# Designing a minibinder against a polyketide cyclase from Pseudomonadota

Target sequence: MSQRRITLVMPASAAQTFEAFHNHSVRMQWDTLLSRAGVEGGGSHPYKNAITFNQGRGWKRYFAMRTRFVNYVPAKVAAAVLVEPAGWFDGWSASMRHRDLDNATSELIYTFNVRLRPRWLGWLLDPLANRLFEHETRQRFAAMAEYLRRHPINSHEKSPDL

Starting binder: QDDDDDDDFSELSELVASALAALEALIDALWVKLFALFQKGPNSGNPEKARKLIKKLVKKLYEVLDEIEALEAEADELEEAFARRLR

Predicted structure:
Amino acid sequence: MSQRRITLVMPASAAQTFEAFHNHSVRMQWDTLLSRAGVEGGGSHPYKNAITFNQGRGWKRYFAMRTRFVNYVPAKVAAAVLVEPAGWFDGWSASMRHRDLDNATSELIYTFNVRLRPRWLGWLLDPLANRLFEHETRQRFAAMAEYLRRHPINSHEKSPDL
Amino acid sequence: QDDDDDDDFSELSELVASALAALEALIDALWVKLFALFQKGPNSGNPEKARKLIKKLVKKLYEVLDEIEALEAEADELEEAFARRLR
């Protein structure tokens, strides 16, 4: 019972933010919490029903997670679920939604839930895991925001957004 | 107050980042210990001692997370204060 929500304003459009997160070539440039990640079958971008793999750092470094995109609408929403238990994870799901606020900023809403195994310790472990995942995810989004500030899509337009 | 100096905010930001990294390393170490105890399971000879240690490690993990969240809130406050000075 530990679904959590993160709401942030990103210094980029919904399209740029979505691209920075889901283009795995770009994501590996800024996401210091990943040791490796990719789309199974090749390519840099997921799609509906695509399976991605990712391997974290720290307490998640001992296993790779396989997630399936159950919804994928570029610049608007992506949702994924863990395909099968991995390492300490029994289940995982997340939804990321974007909404433009103005020409240079967007709102990101990220909702997630983590379940650890064994399930008989879930009442004790799941709240802890969800808090820790939220902390790591906020770090991830801060790194993405920093990346987006350094790589504005409108550099050739020279339009400062304030 | 601080002098609202950019160098002061930069130094504080680095100190906060270093403290967060240390707390995350502690989280990682505590998780490894917790799951090592779990891998041994109830067949490790002394299940009462194992259960007590599991509860102790989980309690410590919550305490470290509380510290991390408090430090992050402080960092956010510093960034907001800095942004307000620039306006």

Every structure and binding outcome here comes from computation, and nothing has been measured.

## Round 1: Pro47Arg

The predicted binding verdict for Pro47Arg is an improvement over the starting design. The binder's Pro47, in helix 2, has no stable contact with the target, whereas arginine packs against the target's loop residue Trp120. A long side chain ending in a flat, charged group is a plausible partner for an indole ring.

The pose also moves, so the benefit may not all be local. The binder's Leu23, Ile27 and Leu37 pick up the target's Leu132, Trp59 and Trp120, respectively, while the binder's Tyr62 loses a hydrogen bond to the backbone of target Leu124. This variant becomes the current lead.

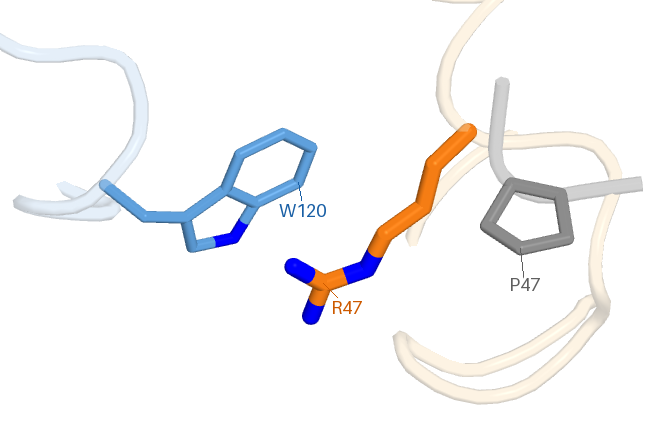
Pro47Arg beside Trp120, with the old binder laid onto the new pose, the old side chain gray, the new one orange and the target blue. Throughout, dashed lines are the polar contacts of just the one model drawn; the description keeps to bonds found in a majority of the models.

## Round 2: Leu34Glu

Leu34Glu is predicted to make the binder much worse than the current lead. Leu34, in helix 1, packs against the target's helical Leu125, and the glutamate variant cannot be placed reliably on the target. The likely problem is that a carboxylate is costly to bury against a hydrocarbon surface. Leucine stays.

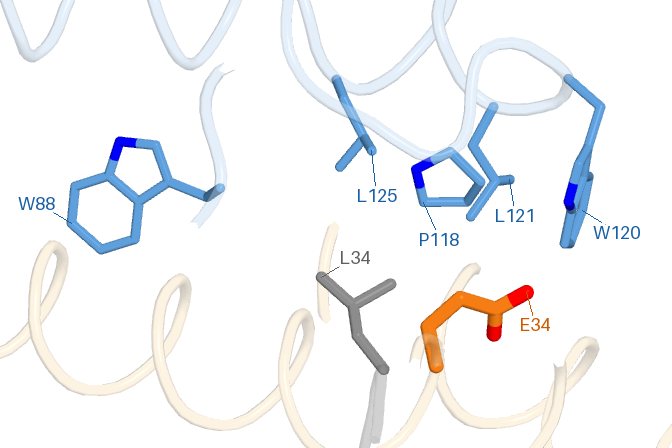
Leu34Glu with the target's Trp88, Pro118, Trp120, Leu121 and Leu125.

## Round 3: Leu23Phe/Phe35Leu/Glu72Leu

The Leu23Phe/Phe35Leu/Glu72Leu variant is likely to bind far less avidly than the current lead. In the lead, helix 1 rests Leu23 on the target's Leu132 and grazes its Trp88 with Phe35, while Glu72 in helix 2 hydrogen-bonds to its His135.

The variant has no trustworthy pose. Crowding at 23, reduced reach at 35 and the missing polar group at 72 are all possible causes, but this round cannot separate them. All three substitutions are dropped.

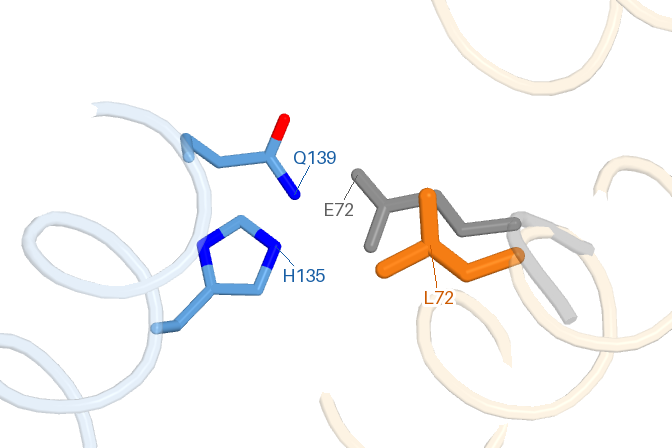
Glu72Leu near the target's His135 and Gln139, with the variant laid onto the earlier design's pose.

## Round 4: Tyr62Asn

With Tyr62Asn, predicted affinity improves over the current lead. The binder's Tyr62, in helix 2, packs on the target's Leu128 and Arg131 and hydrogen-bonds to the Leu128 backbone. Asparagine instead makes hydrogen bonds with Arg131, including one involving backbone.

A compact amide seems to suit this arginine better than a bulky ring, even though the binder's Leu37 loses its contact with the target's Trp120. Asn62 is carried forward.

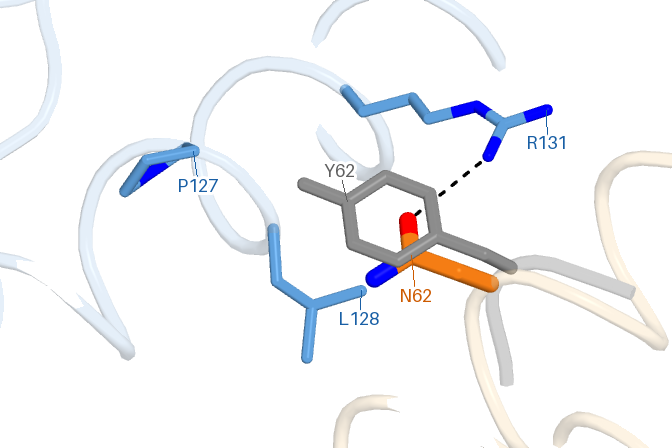
Tyr62Asn with the target's Pro127, Leu128 and Arg131.

## Round 5: Trp31Met/Val32Glu/Phe38Val

If we introduce Trp31Met/Val32Glu/Phe38Val, all in helix 1, the model gives us tighter binding. Trp31 packs on the target's Trp59 and Trp88, while methionine sits against the target's Tyr62, Phe63 and Trp88. Position 32 has no lasting contact as either residue. Val38 keeps the contact that Phe38 has with target Trp88 but gives up Arg117.

Elsewhere, the binder's Asp28 gains a salt bridge to the target's Arg61 and a hydrogen bond to its Tyr62, and binder Leu37 returns to target Trp120. Slimmer side chains may let the helix settle among these aromatic residues, though no single substitution can be credited. The trio becomes part of the current lead.

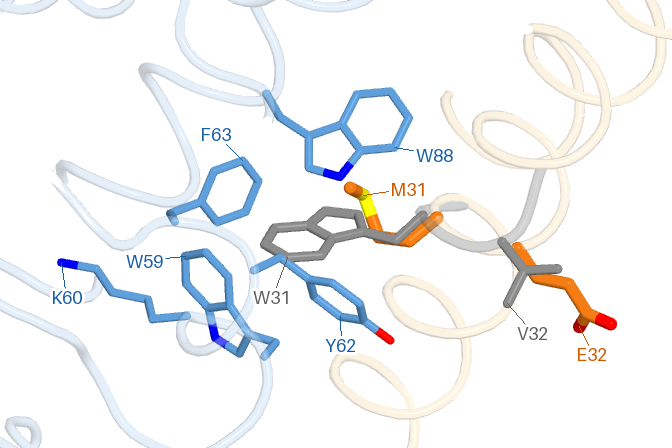
Trp31Met/Val32Glu with the target's Trp59, Lys60, Tyr62, Phe63 and Trp88.

## Round 6: Glu74Gln

The Glu74Gln variant probably binds as strongly as the current lead. Neither side chain at this helix 2 position holds a contact with the target, which fits the charge making little difference. The lead keeps Glu74.

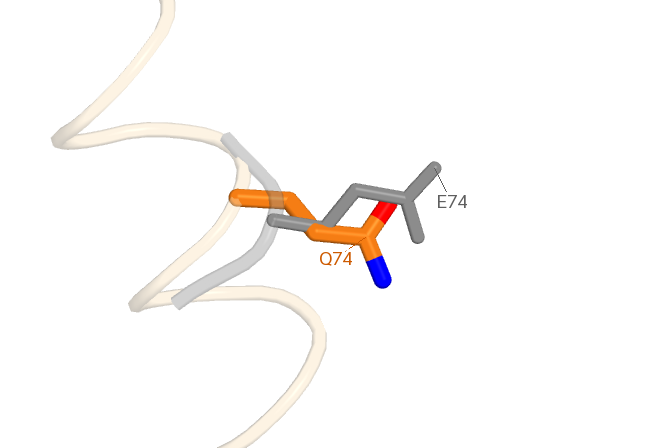
Glu74Gln, with no target residue near enough to draw.

## Round 7: Phe35Ile

For Phe35Ile, the computed verdict is steady binding. Both residues pack from helix 1 onto the target's Trp88, suggesting that this contact can be made by a hydrophobic side chain without an aromatic ring. With nothing gained, Phe35 remains.

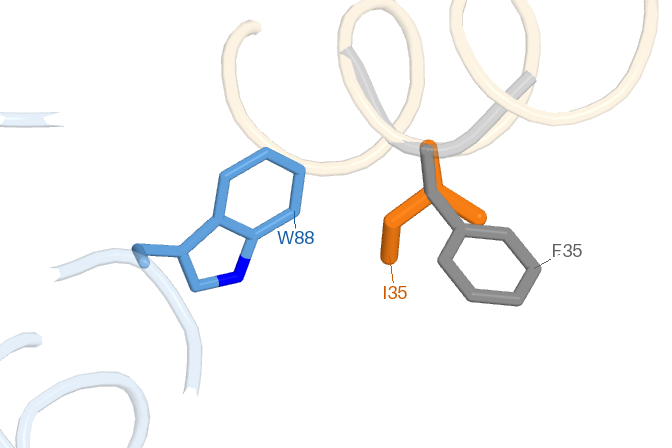
Phe35Ile against the target's Trp88.

## Round 8: Asp3Ala

Asp3Ala is expected to leave binding essentially unchanged. It lies in the acidic stretch at the start of helix 1, where neither aspartate nor alanine engages the target. The substitution is not kept.

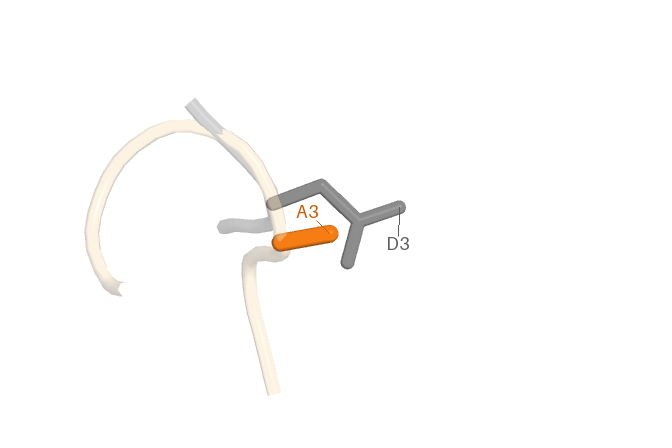
Asp3Ala, with the old binder laid onto the new pose and no target residue close enough to show.

## Round 9: Arg51Glu

The Arg51Glu variant is likely to bind about as well as the current lead. Arg51, in helix 2, only brushes the target's Trp120, Leu121 and Trp123, and glutamate packs on Trp120. These neighbors are uncharged, which may be why a charge reversal is tolerated. Arg51 stays.

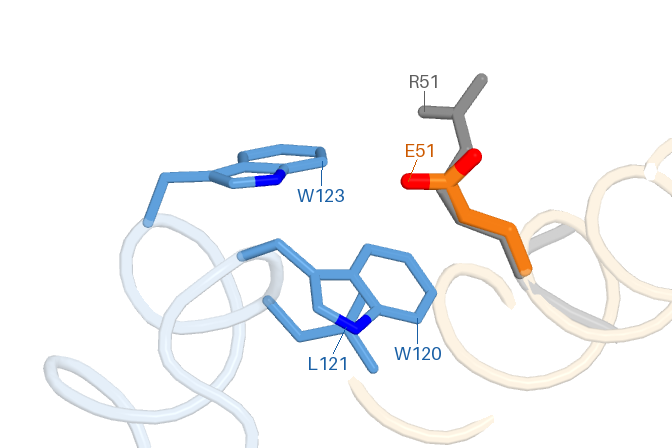
Arg51Glu with the target's Trp120, Leu121 and Trp123.

## Round 10: Leu37Ala

Predicted affinity is retained with Leu37Ala. Shortening this helix 1 side chain removes its packing on the target's Trp120, and the pose shifts. The binder's Glu24 leaves the target's Gly58 and Arg61 to hydrogen-bond with His135 and Gln139, packing on the histidine too. Binder Leu23 also comes off target Leu132.

Either the gains offset the losses or the Leu37 contact matters little. The current lead is unchanged.

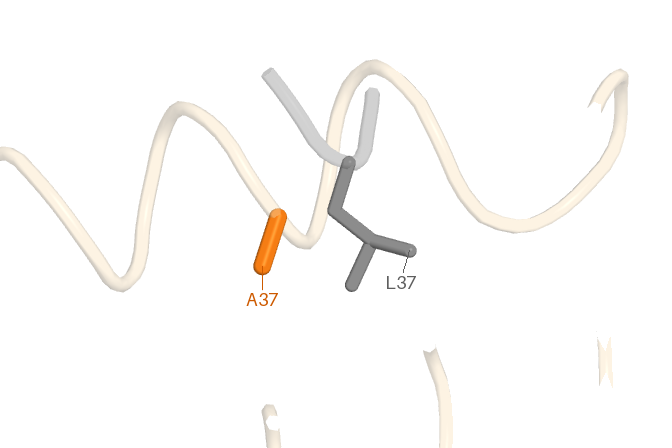
Leu37Ala, with the old binder laid onto the new pose and no target residue within drawing range.

## Round 11: Leu15Ser

If we make Leu15Ser, we can expect steady binding. This helix 1 position has no persistent target contact before or after, so a hydrophobic residue appears unnecessary for the interface here. Serine is not adopted.

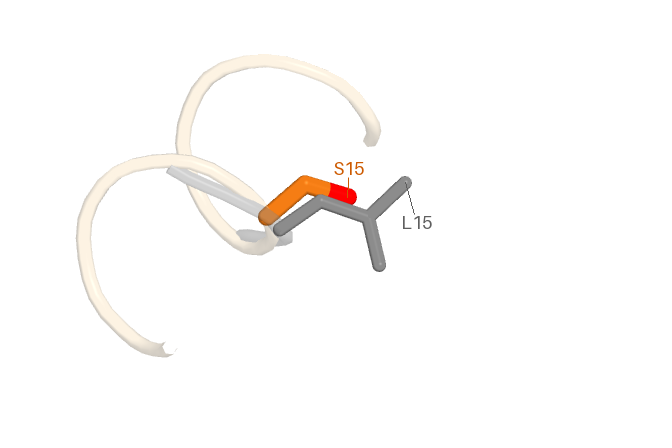
Leu15Ser, too far from the target for any of its residues to appear.

## Round 12: Glu24Ser

The Glu24Ser variant probably binds with much the same strength as the current lead. Glu24, in helix 1, packs on the target's Gly58 and Trp59 and forms a salt bridge with its Arg61, whereas serine just skims Trp59.

The contacts alone would suggest a loss, so they do not explain this result. Perhaps the salt bridge barely repays the cost of shedding water. Glu24 is retained.

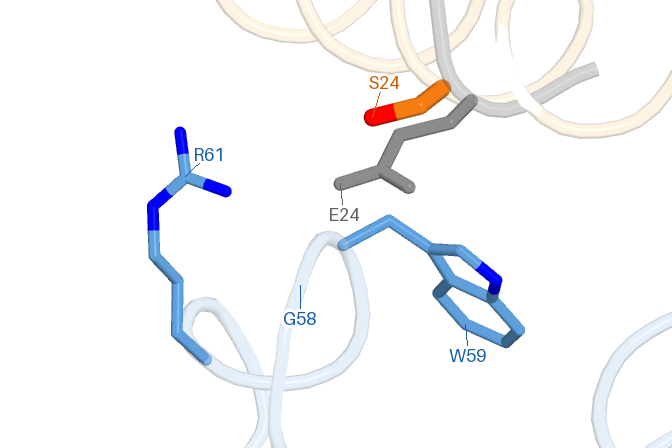
Glu24Ser with the target's Gly58, Trp59 and Arg61.

## Round 13: Pro42Glu/Glu48Lys/Glu69Asp

The modelled verdict on Pro42Glu/Glu48Lys/Glu69Asp is improved binding. Pro42, at the end of helix 1, has no regular target partner, but glutamate packs on the target's Pro118 and hydrogen-bonds to its Trp120. In helix 2, position 48 stays out of contact, and Asp69 preserves the salt bridge that Glu69 makes with target Arg131.

The pose shifts as in round 10: binder Glu24 trades the target's Gly58 and Arg61 for His135 and Gln139, and binder Leu23 leaves target Leu132. That rearrangement brought no predicted gain then, so the new contacts at 42 are an appealing explanation, although that substitution is not tested alone. All three join the current lead.

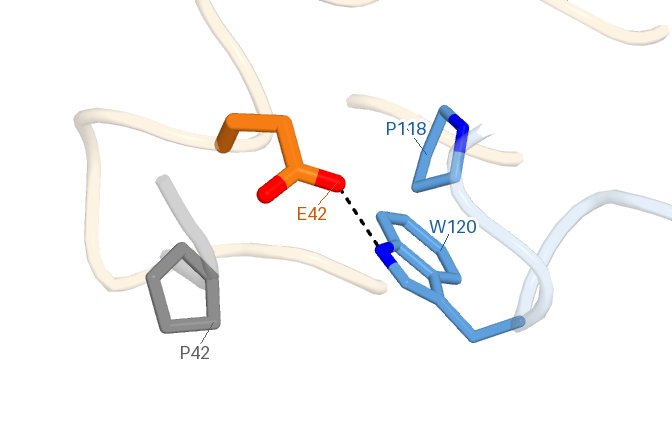
Pro42Glu with the target's Pro118 and Trp120, the old binder laid onto the new pose.

## Round 14: Met31Tyr

Met31Tyr makes the binder a worse partner for the target in the prediction. In the current pose, Met31 packs from helix 1 on the target's Trp59 and Leu132. Tyrosine keeps both and adds Lys60, and binder Val38 gains target Leu125.

However, the binder's Asp28 loses its packing on target Gly58, and Glu32 loses the salt bridge it now makes with target Arg61. A rigid ring may disturb neighbors that flexible methionine accommodates. Met31 stays.

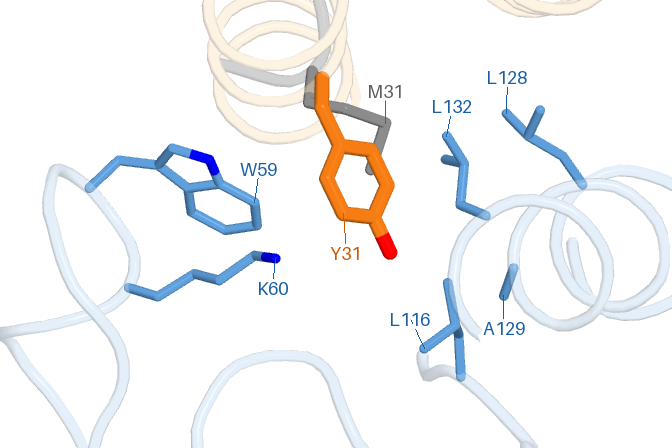
Met31Tyr with the target's Trp59, Lys60, Leu116, Leu128, Ala129 and Leu132.

## Round 15: Glu24Asp

The Glu24Asp variant is likely to match the current lead. The shorter acid still hydrogen-bonds to the target's His135 and Gln139 but no longer packs on the histidine. Meanwhile, the binder's Ile27 and Ile68 gain contacts with target Leu132 and His135, respectively. Either carboxylate seems adequate, and the lead keeps glutamate.

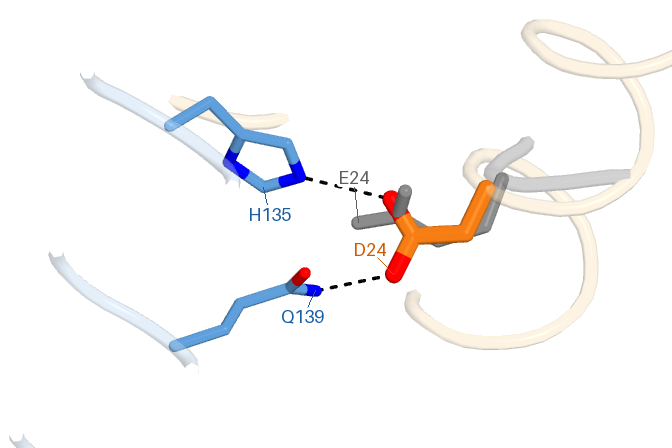
Glu24Asp with the target's His135 and Gln139.

## Round 16: Arg85Val

Arg85Val leaves computed affinity about where it is. Near the end of helix 2, neither residue makes sustained contact with the target. The substitution is not carried forward.

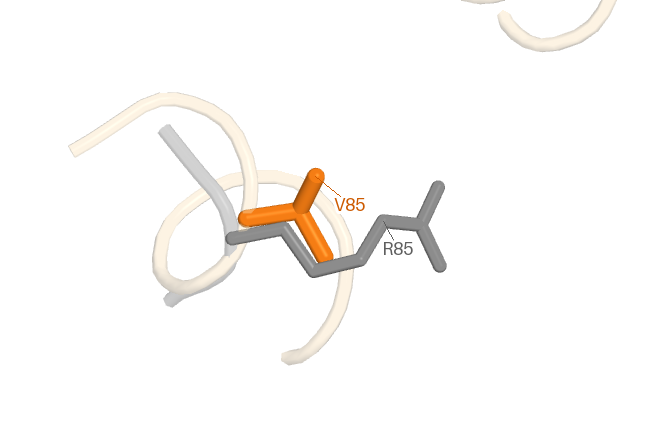
Arg85Val, with no target residue nearby to draw.

## The final design

The best design is the one from round 13, carrying Trp31Met/Val32Glu/Phe38Val/Pro42Glu/Pro47Arg/Glu48Lys/Tyr62Asn/Glu69Asp. It is predicted to bind far better than the starting design, and its interface is modelled with confidence.

Final binder: QDDDDDDDFSELSELVASALAALEALIDALMEKLFALVQKGENSGNRKKARKLIKKLVKKLNEVLDEIDALEAEADELEEAFARRLR

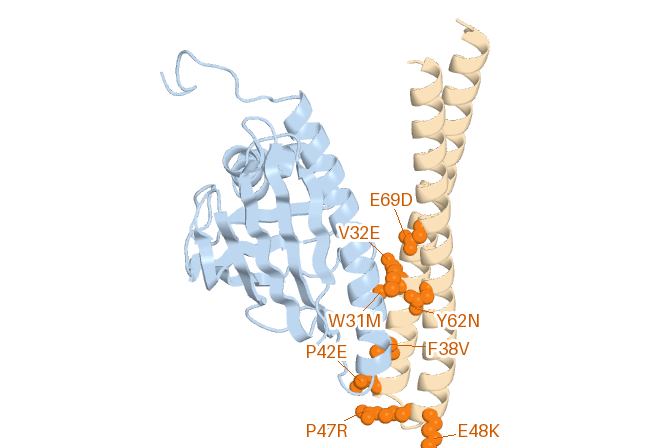
The final complex, with the target pale blue, the binder pale orange and side chains that differ from the start as orange spheres.

## What this target wants from a binder

The predictions favor a hydrophobic center on both helices. Binder Leu34 covers target Leu125, while Val58, Leu61 and Leu65 lie along the target's Leu124, Leu128 and Leu132. Against the target's Trp59 and Leu132, flexible methionine is preferred to tyrosine at binder position 31. Position 35 accepts phenylalanine or isoleucine against target Trp88, and Val38 meets target Pro118 and Leu121.

Around that center, the predictions favor polar partners. The target's Arg131 takes a small amide at binder position 62 and acids at 66 and 69. Its Trp120 is met by Arg47 and Glu42, and its Arg61 by Glu32. An acid at binder position 24 reaches target His135 and Gln139, though serine is tolerated in an earlier pose.

The things to avoid are an acid at 34, tyrosine at 31 or 62, and the Leu23Phe/Phe35Leu/Glu72Leu combination. The substitutions tried at 3, 15, 37, 51, 74 and 85 make little predicted difference.